# Designing an antibody against a Xanthomonas ParB N-terminal domain-containing protein

The target is a ParB N-terminal domain-containing protein from Xanthomonas: MELKVKISHGQATVREWHKECETVLGREVGGNLSGREEKWCAIELDSNKLLGWLTTTRDNFTWKPKPSSLQFHVTSIQSGTTIDAPVMCSDLDTDGSIRFVDGRHRTVALQQLGATKIPVMVPKSQIKLFLDYLG

The starting antibody Fv, numbered sequentially along each chain, is: VH: QVQLVQSGAEVKKPGASVKVSCKASGYTSTKSTVNWVRQAPGQGLEWIGVIAVEYGSTWLDQKFKDRVTITVDKSTSTAYMELSSLRSEDTAVYYCARREKKPKLKEYWGQGTLVTVSS VL: EIVLTQSPATLSLSPGERATLSCRASESVLFFGRNRLNWFQQKPGQPPKLLIHAASSLASGVPSRFSGSGSGTDFTLTISSLEPEDFAVYFCQQTPGGLFTFGGGTKVEIK

Co-folded model of the target and the binder:
Amino acid sequence: MELKVKISHGQATVREWHKECETVLGREVGGNLSGREEKWCAIELDSNKLLGWLTTTRDNFTWKPKPSSLQFHVTSIQSGTTIDAPVMCSDLDTDGSIRFVDGRHRTVALQQLGATKIPVMVPKSQIKLFLDYLG
Amino acid sequence: QVQLVQSGAEVKKPGASVKVSCKASGYTSTKSTVNWVRQAPGQGLEWIGVIAVEYGSTWLDQKFKDRVTITVDKSTSTAYMELSSLRSEDTAVYYCARREKKPKLKEYWGQGTLVTVSS
Amino acid sequence: EIVLTQSPATLSLSPGERATLSCRASESVLFFGRNRLNWFQQKPGQPPKLLIHAASSLASGVPSRFSGSGSGTDFTLTISSLEPEDFAVYFCQQTPGGLFTFGGGTKVEIK
């Protein structure tokens, strides 16, 4: 099921907002039945904290938005296209670093369009971590 | 070169608690996790829980959720695992394992702490 | 709860031979394009040592004779040419989305 977002300051419109946690099946697995599902919840993170964190070279190394991808998302949001929420987790398999699973360009696009809060999908067990550091 | 040094062996009675320490020597990063794993004599490995050092957040196996507390003291680079309401089946070697990603994943293990629970 | 089943329980081989160890998960461990499965080595009286993370990525300091493969539910650890120090017990472990579990282990012993 695709999570849709509403942006209070942007031009994208939420077609559907899931108020409870849901199983998120990423595009990379090709469907909702390929494996064990973790409960993922939509939370709102502070746009400035999130962008500040995303642009920190230590946590993201030298990631920079690809201009064409960023422009695509900016244009899509401005035209009112429903977008997938960014997806983040703490990488407990390695060093516990917070990371994007998906949605770096959409995050930058949303903030560039004036969003003050960004809805993000995170694992249910990690909600407190994300709200404490990026909420 | 990072080394993890755990506290010494413990002998406990049923119903007591034990607190195992795991001190990192050498250079360490707060961008790391510390896992706790135990191994009963002649048995396989059993995961207890993990702490993300930078954030202090913990995740515990449901089996231990009500009896285990995992903490870290960043100033001394020491992680702790406390297991309460001990039973004889808690007799095991308890290991800490630290993972860091710089630039490749590195994992360090403590030497293990034998906890014996007997009447 | 994901159950990890390792086979065979014991693998008797000589130095220089290829070892192939299996780990089967009761549910897929594939998560956003990453298989959340690790491999560990343990020698008697020693703590475990991480060999492979994310199904196929070598941990720091692990020799290239070790490799991991597989996706979803079926995973393989391969040791291309056994060295004397490779005779040990090997565990697979699934990692988070919720539960960390270990397989029962495969003992690789000298024939």
């Amino acid at each position: 099921m695709e999570l849709k977002v509403k942006i209070s300051h942007g031009q994208a419109t939420v077609r559907e907002w899931h108020k409870e946690c849901e199983t998120v099946l990423g595009r990379e697995v090709g469907g909702n039945l390929s494996g064990r599902e973790e409960k993922w919840c939509a939370i709102e993170l502070d746009s400035n904290k999130l962008l500040g964190w995303l642009t920190t070279t230590r946590d993201n190394f030298t990631w920079k938005p690809k201009p064409s991808s960023l422009q695509f998302h900016v244009t899509s949001i401005q035209s009112g296209t429903t977008i997938d929420a960014p997806v983040m987790c703490s990488d407990l398999d390695t060093d516990g670093s917070i990371r994007f699973v998906d949605g770096r360009h959409r995050t930058v696009a949303l903030q560039q369009l004036g969003a003050t809060k960004i809805p993000v999908m995170v694992p249910k067990s990690q909600i407190k971590l994300f709200l404490d550091y990026l909420g | 070169q990072v080394q993890l040094v755990q506290s010494g062996a413990e002998v406990k009675k049923p119903g007591a608690s034990v607190k195992v320490s795991c001190k990192a020597s050498g250079y360490t990063s707060t961008k790391s996790t510390v896992n706790w794993v135990r191994q009963a004599p002649g048995q396989g490995l059993e995961w207890i829980g993990v702490i993300a050092v930078e954030y202090g957040s913990t995740w515990l196996d449901q089996k231990f959720k009500d009896r285990v507390t995992i903490t870290v003291d960043k100033s001394t680079s020491t992680a702790y695992m406390e297991l309460s309401s001990l039973r004889s089946e808690d007799t095991a070697v308890y290991y800490c394992a630290r993972r860091e990603k710089k630039p490749k994943l590195k994992e360090y293990w403590g030497q293990g702490t034998l906890v014996t629970v007997s009447s | 709860e994901i159950v990890l089943t390792q086979s065979p329980a014991t693998l008797s081989l000589s130095p220089g031979e290829r070892a192939t160890l299996s780990c089967r998960a009761s549910e897929s461990v594939l998560f956003f394009g990453r298989n959340r499965l690790n491999w560990f080595q343990q020698k008697p009286g020693q703590p475990p040592k991480l060999l492979i993370h994310a199904a196929s990525s070598l941990a720091s300091g692990v020799p290239s004779r070790f490799s991991g493969s597989g996706s979803g539910t079926d995973f393989t650890l391969t040791i291309s040419s056994l060295e004397p120090e490779d005779f040990a017990v090997y565990f697979c472990q699934q990692t988070p989305g919720g539960l960390f579990t270990f397989g029962g282990g495969t003992k690789v012993e000298i024939k």

All structures and outcomes here are a model's predictions, not experimental measurements.

## Heavy-chain loops and their neighbours

The first design combines heavy-chain K31R and Y55L with light-chain G33A and F100S. It ranks far lower than the starting antibody, our baseline. Originally, heavy-chain Lys31 forms a salt bridge with target Asp59, heavy-chain Tyr55 rests against target Ile98, Leu129 and Tyr133, and light-chain Phe100 meets target Leu92. The variant cannot be placed reliably, so its contacts are unknown, but removing two rings from hydrophobic surfaces is a plausible cost.

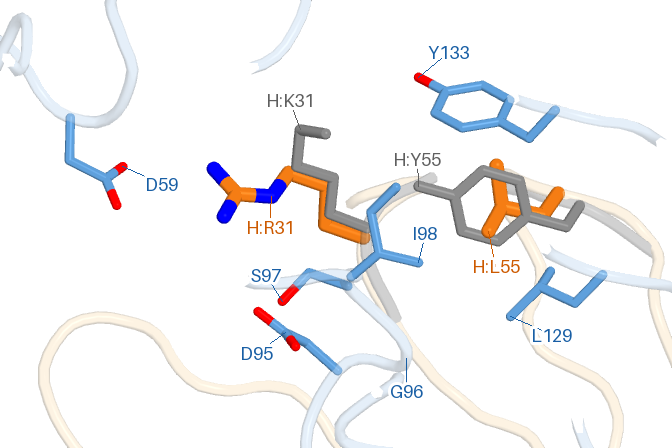
Heavy-chain Y55L and K31R near target Asp59, Ile98, Leu129 and Tyr133, with old side chains gray, new ones orange and target residues blue. The close-ups each come from a single predicted structure, whose polar contacts are dashed; the description keeps to bonds found in a majority of the models.

With heavy-chain K31D and light-chain R34K, predicted affinity decreases sharply. Light-chain Arg34 only grazes target Asp91 in the baseline, while the heavy-chain change puts a negative charge where lysine paired with target Asp59. Repulsion may contribute, though no dependable complex emerges to show it.

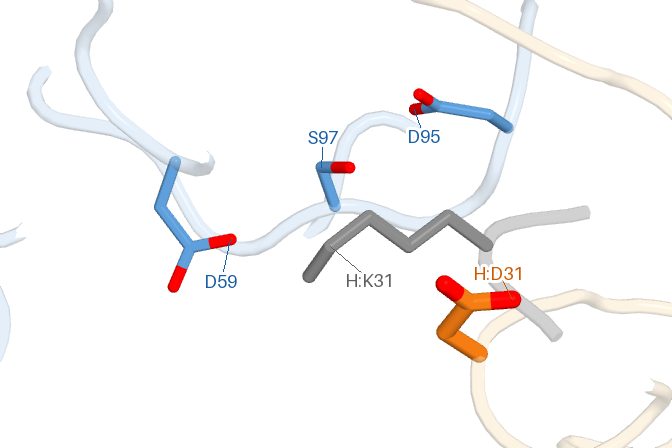
Heavy-chain K31D, overlaid on the baseline pose, near target Asp59, Asp95 and Ser97.

Pairing heavy-chain L105Y with light-chain G97D is expected to hurt badly. In the baseline, heavy-chain Leu105 lies against target Thr94, and light-chain Gly97 skims target Arg36 and Glu38. The new arrangement is uncertain; tyrosine might crowd the first site, or aspartate might repel the glutamate at the second.

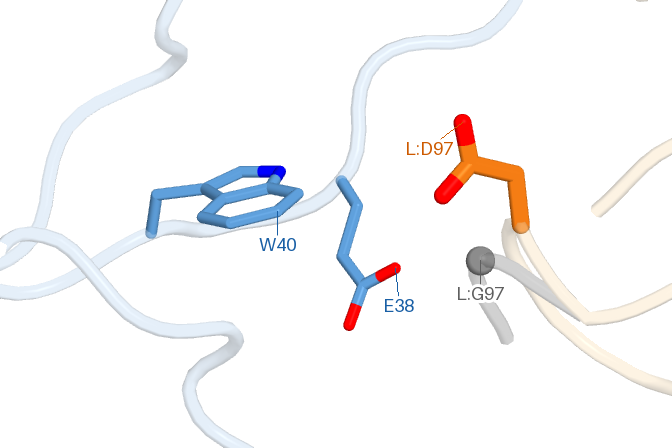
Light-chain G97D, overlaid on the baseline pose, near target Glu38 and Trp40.

Heavy-chain S32A and A52I together come out ahead in the prediction. Where heavy-chain Ala52 hardly reached target Leu92 and Gly96, isoleucine settles against both. Heavy-chain Ala32 keeps serine's backbone hydrogen bond to target Asp95, which needs no side-chain hydroxyl. Better hydrophobic filling is the likely benefit, although neither change is tested alone and light-chain Phe32 loses contact with target Val87. Both changes carry forward into the new baseline.

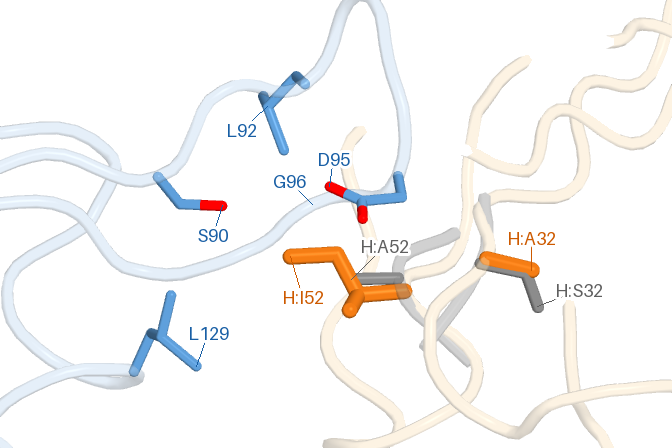
Heavy-chain A52I and S32A with target Leu92, Asp95 and Gly96.

## Around target Tyr133 and Trp40

The next design makes heavy-chain Y55R and R99L plus light-chain F31K and R36Y, and is expected to be a much weaker binder. In the baseline, heavy-chain Arg99 hydrogen-bonds to the backbone of target Asp93, and light-chain Arg36 forms salt bridges with target Asp91 and Asp93. Both arginines go, while charges replace the rings of heavy-chain Tyr55, on its hydrophobic patch, and light-chain Phe31, against target Glu38 and Trp40. Without a trustworthy structure, any of these could be responsible.

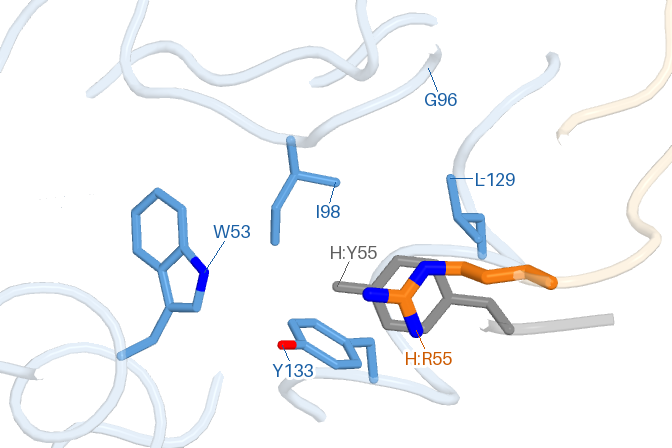
Heavy-chain Y55R beside target Ile98, Leu129 and Tyr133.

Heavy-chain Y55V and K101D, with light-chain F31V and L99A, rank far lower. Two contacting rings shrink to valine, and heavy-chain Lys101, which leaned on target Asp95, becomes an acid itself. Light-chain Leu99 had no consistent contact to lose. Reduced packing and charge repulsion are reasonable guesses, since the binding geometry is unresolved.

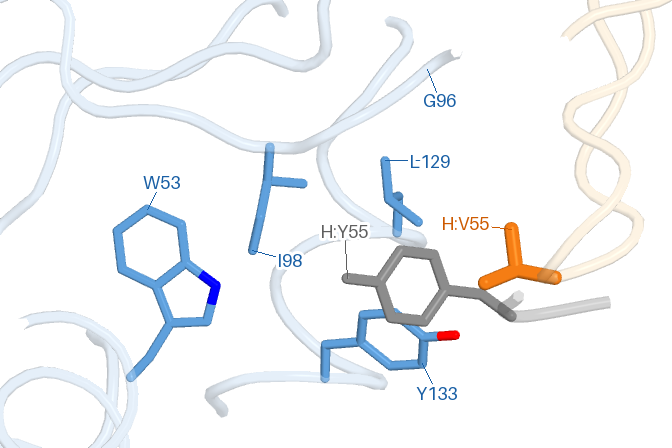
Heavy-chain Y55V beside target Ile98, Leu129 and Tyr133.

A design carrying heavy-chain Y55I and light-chain L30Y, F32N and R34H comes out far behind in the prediction. Heavy-chain Ile55 keeps target Ile98 and Tyr133 but gives up Leu129, which heavy-chain Ile52 picks up. Light-chain Asn32 loses phenylalanine's packing against target Trp40 and Val101, and light-chain His34 loses arginine's salt bridge to target Asp93. Firmer contact between light-chain Tyr30 and target Leu33 apparently cannot compensate.

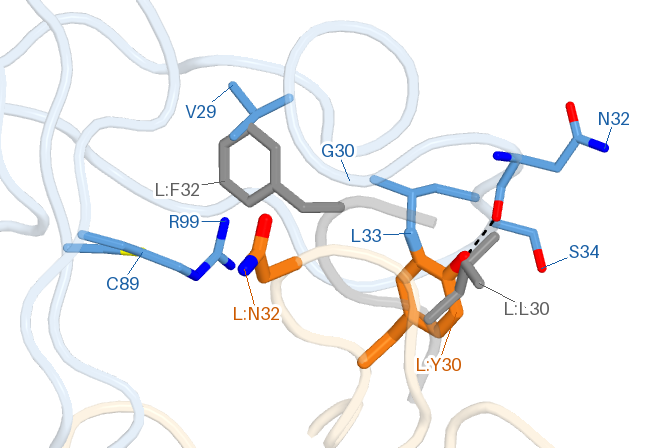
Light-chain F32N and L30Y near target Val29, Leu33, Cys89 and Arg99.

Heavy-chain Y55F with light-chain G33D leaves predicted affinity about the same. Phenylalanine covers target Ile98, Leu129 and Tyr133 as tyrosine did, suggesting that the hydroxyl is dispensable, although a backbone hydrogen bond to Tyr133 disappears. Light-chain Gly33 brushed target Val29, and the aspartate finds no lasting partner. Heavy-chain Lys31 gains contact with target Asp95. Neither change is kept.

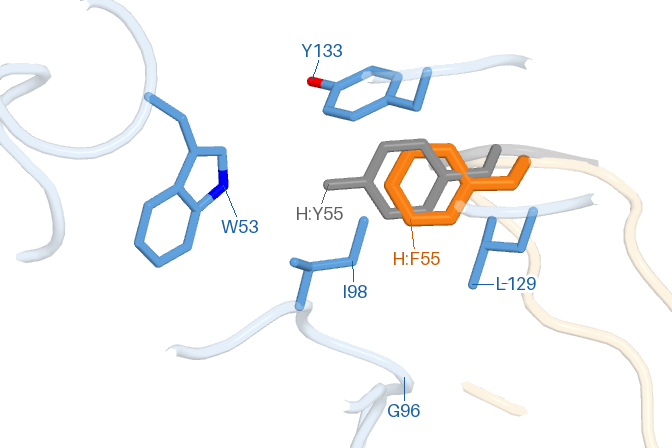
Heavy-chain Y55F beside target Ile98, Leu129 and Tyr133.

When heavy-chain Y55T joins light-chain F32Y, G33W and L99W, predicted affinity decreases steeply. Heavy-chain Thr55 reaches only target Tyr133, leaving Ile98 and Leu129. Light-chain Tyr32 keeps target Trp40 and Val101 and adds Val87, light-chain Trp99 meets target Ser125, and light-chain Trp33 just grazes target Arg99. The extra aromatic bulk may fail to offset the lost heavy-chain packing, or may carry its own cost.

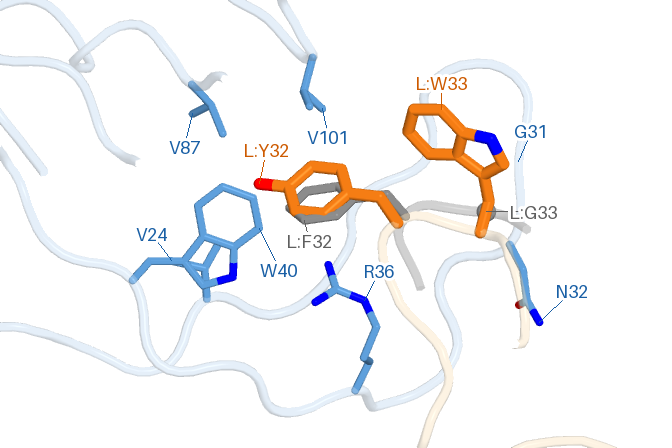
Light-chain F32Y and G33W near target Trp40, Val87 and Val101.

## The target loop from Leu92 to Asp95

Heavy-chain L105H and light-chain F100Y are expected to make a much weaker binder. Histidine loses leucine's contact with target Thr94, and tyrosine trades phenylalanine's packing against target Leu92 for a hydrogen bond to its backbone. The bond between heavy-chain Ala32 and target Asp95 also goes. Both changes add polarity, so one or both sites probably prefer nonpolar contact.

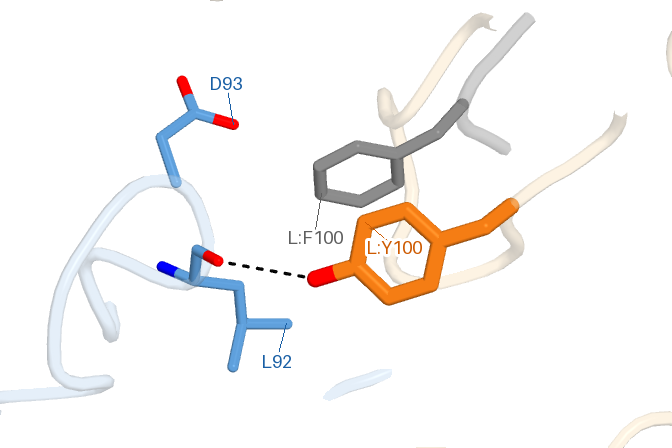
Light-chain F100Y beside target Leu92 and Asp93.

Combining heavy-chain Y55I, S57N and R99L with light-chain Q94R is expected to hurt severely. In the baseline, heavy-chain Ser57 lightly touches target Leu129, and light-chain Gln94 has no stable target contact. The variant has no reliable placement, but it lacks the ring of heavy-chain Tyr55, and leucine's side chain cannot replace the hydrogen bond from heavy-chain Arg99 to target Asp93.

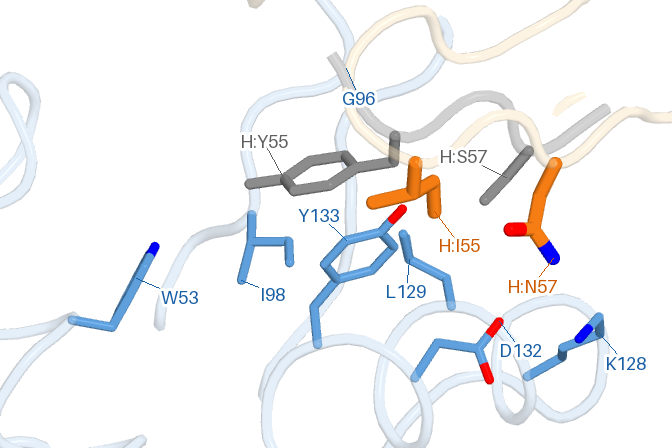
Heavy-chain Y55I and S57N, overlaid on the baseline pose, near target Ile98, Leu129 and Tyr133.

## The hydrophobic patches and their polar edges

With heavy-chain Y55S and light-chain F32L, the design ranks lower. Light-chain Leu32 preserves the contacts with target Trp40 and Val101, whereas heavy-chain Ser55 retains only a glancing touch on target Leu129. Heavy-chain Ile52 gains contact with that leucine, and heavy-chain Ala32 loses its bond to target Asp95. Serine looks the likelier cause, but the contacts do not explain why this drop is milder than in designs with larger replacements there.

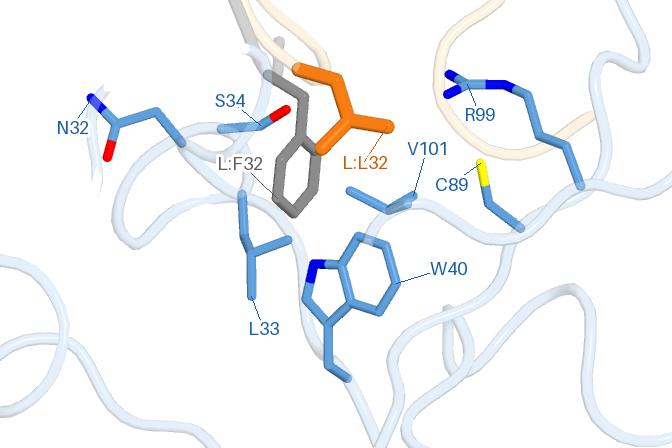
Light-chain F32L near target Trp40 and Val101.

Heavy-chain Y55M, S57R and R99Y plus light-chain F32K come out far behind in the prediction. How this variant sits is unclear. It puts positive charges where light-chain Phe32 met target Trp40 and Val101 and where heavy-chain Ser57 bordered target Leu129, probably a poor match for those nonpolar surfaces. It also gives up the heavy-chain Tyr55 ring and the hydrogen-bonding heavy-chain Arg99.

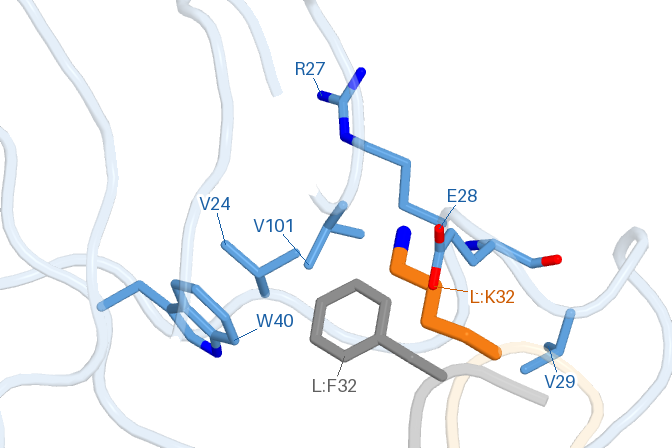
Light-chain F32K, overlaid on the baseline pose, near target Val24, Trp40 and Val101.

Heavy-chain Y55F and E107D, with light-chain G33D and G97N, are expected to make a stronger binder. Heavy-chain Phe55 holds the same hydrophobic patch, and light-chain Asp33 now forms a salt bridge with target Arg99. Light-chain Asn97 hydrogen-bonds to target Ser125, as glycine did through its backbone. Heavy-chain position 107 has no steady contact before or after, and heavy-chain Ala32 loses its bond to target Asp95.

Because Y55F and G33D alone made no clear difference, the gain seems to need G97N, E107D or both, perhaps by helping the salt bridge form. All four changes enter the baseline.

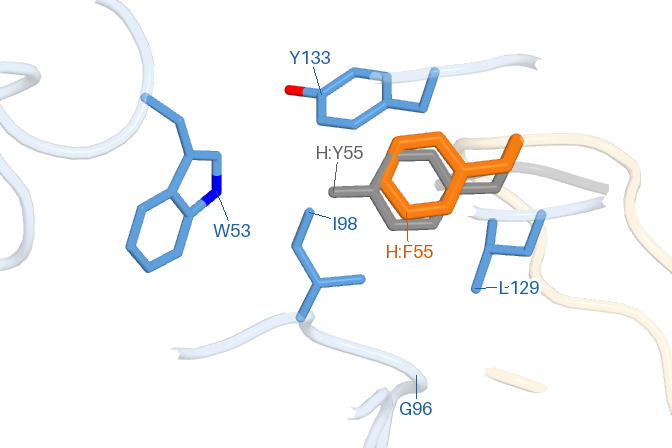
Heavy-chain Y55F among target Ile98, Leu129 and Tyr133.

Adding heavy-chain F55L and K102P with light-chain E27R and L30I gives a design that ranks far lower. Heavy-chain Leu55 no longer reaches target Ile98, and proline removes the salt bridge from heavy-chain Lys102 to target Asp59. Light-chain Asp33 also loses its bridge to target Arg99, while light-chain position 30 stays marginal. These losses appear to outweigh the gains, which include a salt bridge from light-chain Arg27 to target Glu37 and a hydrogen bond from light-chain Thr95 to target Asp93.

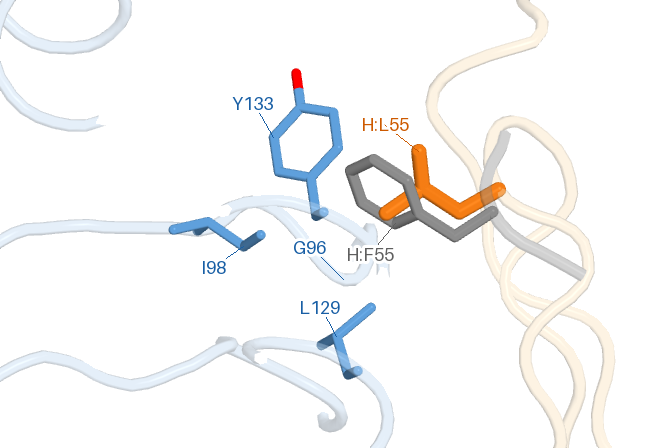
Heavy-chain F55L beside target Ile98, Leu129 and Tyr133.

## The whole interface

The best design carries heavy-chain S32A, A52I, Y55F and E107D with light-chain G33D and G97N. It ranks far higher than the start, and its interface is predicted with moderate confidence.

Its sequence is: VH: QVQLVQSGAEVKKPGASVKVSCKASGYTSTKATVNWVRQAPGQGLEWIGVIIVEFGSTWLDQKFKDRVTITVDKSTSTAYMELSSLRSEDTAVYYCARREKKPKLKDYWGQGTLVTVSS VL: EIVLTQSPATLSLSPGERATLSCRASESVLFFDRNRLNWFQQKPGQPPKLLIHAASSLASGVPSRFSGSGSGTDFTLTISSLEPEDFAVYFCQQTPNGLFTFGGGTKVEIK

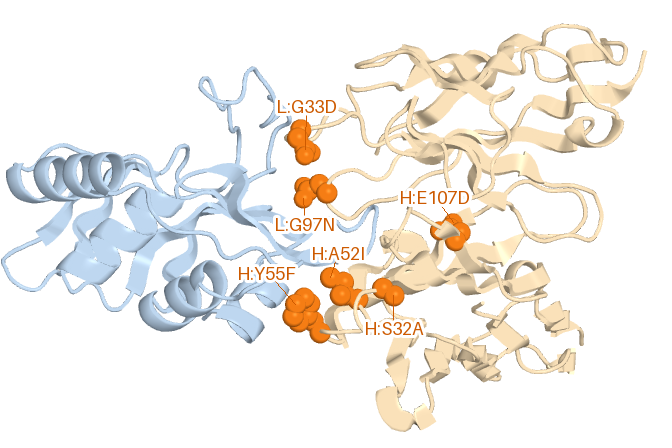
The final complex, with the target pale blue, the binder pale orange and side chains that differ from the start as orange spheres.

The predictions favor an aromatic ring at heavy-chain position 55, against target Ile98, Leu129 and Tyr133. Tyrosine and phenylalanine both serve; every design with something else there ranks lower, though always alongside other changes. They also favor hydrophobic side chains around target Leu92 (heavy-chain Ile52 and Trp59, light-chain Phe100), at target Thr94 (heavy-chain Leu105), and over target Trp40 and Val101 (light-chain Phe31 and Phe32).

The favored polar contacts pair light-chain Arg34 and Arg36 with target Asp91 and Asp93, heavy-chain Arg99 with the backbone of target Asp93, and heavy-chain Lys101 and Lys102 with target Asp95 and Asp59, respectively. An acid facing target Arg99 and a hydrogen-bond partner for target Ser125 may help in combination. Since changes always come in groups, the cautions are inferences: avoid acids facing the target's acids, charged or small polar residues on its hydrophobic patches, and trading established contacts for new ones at the rim.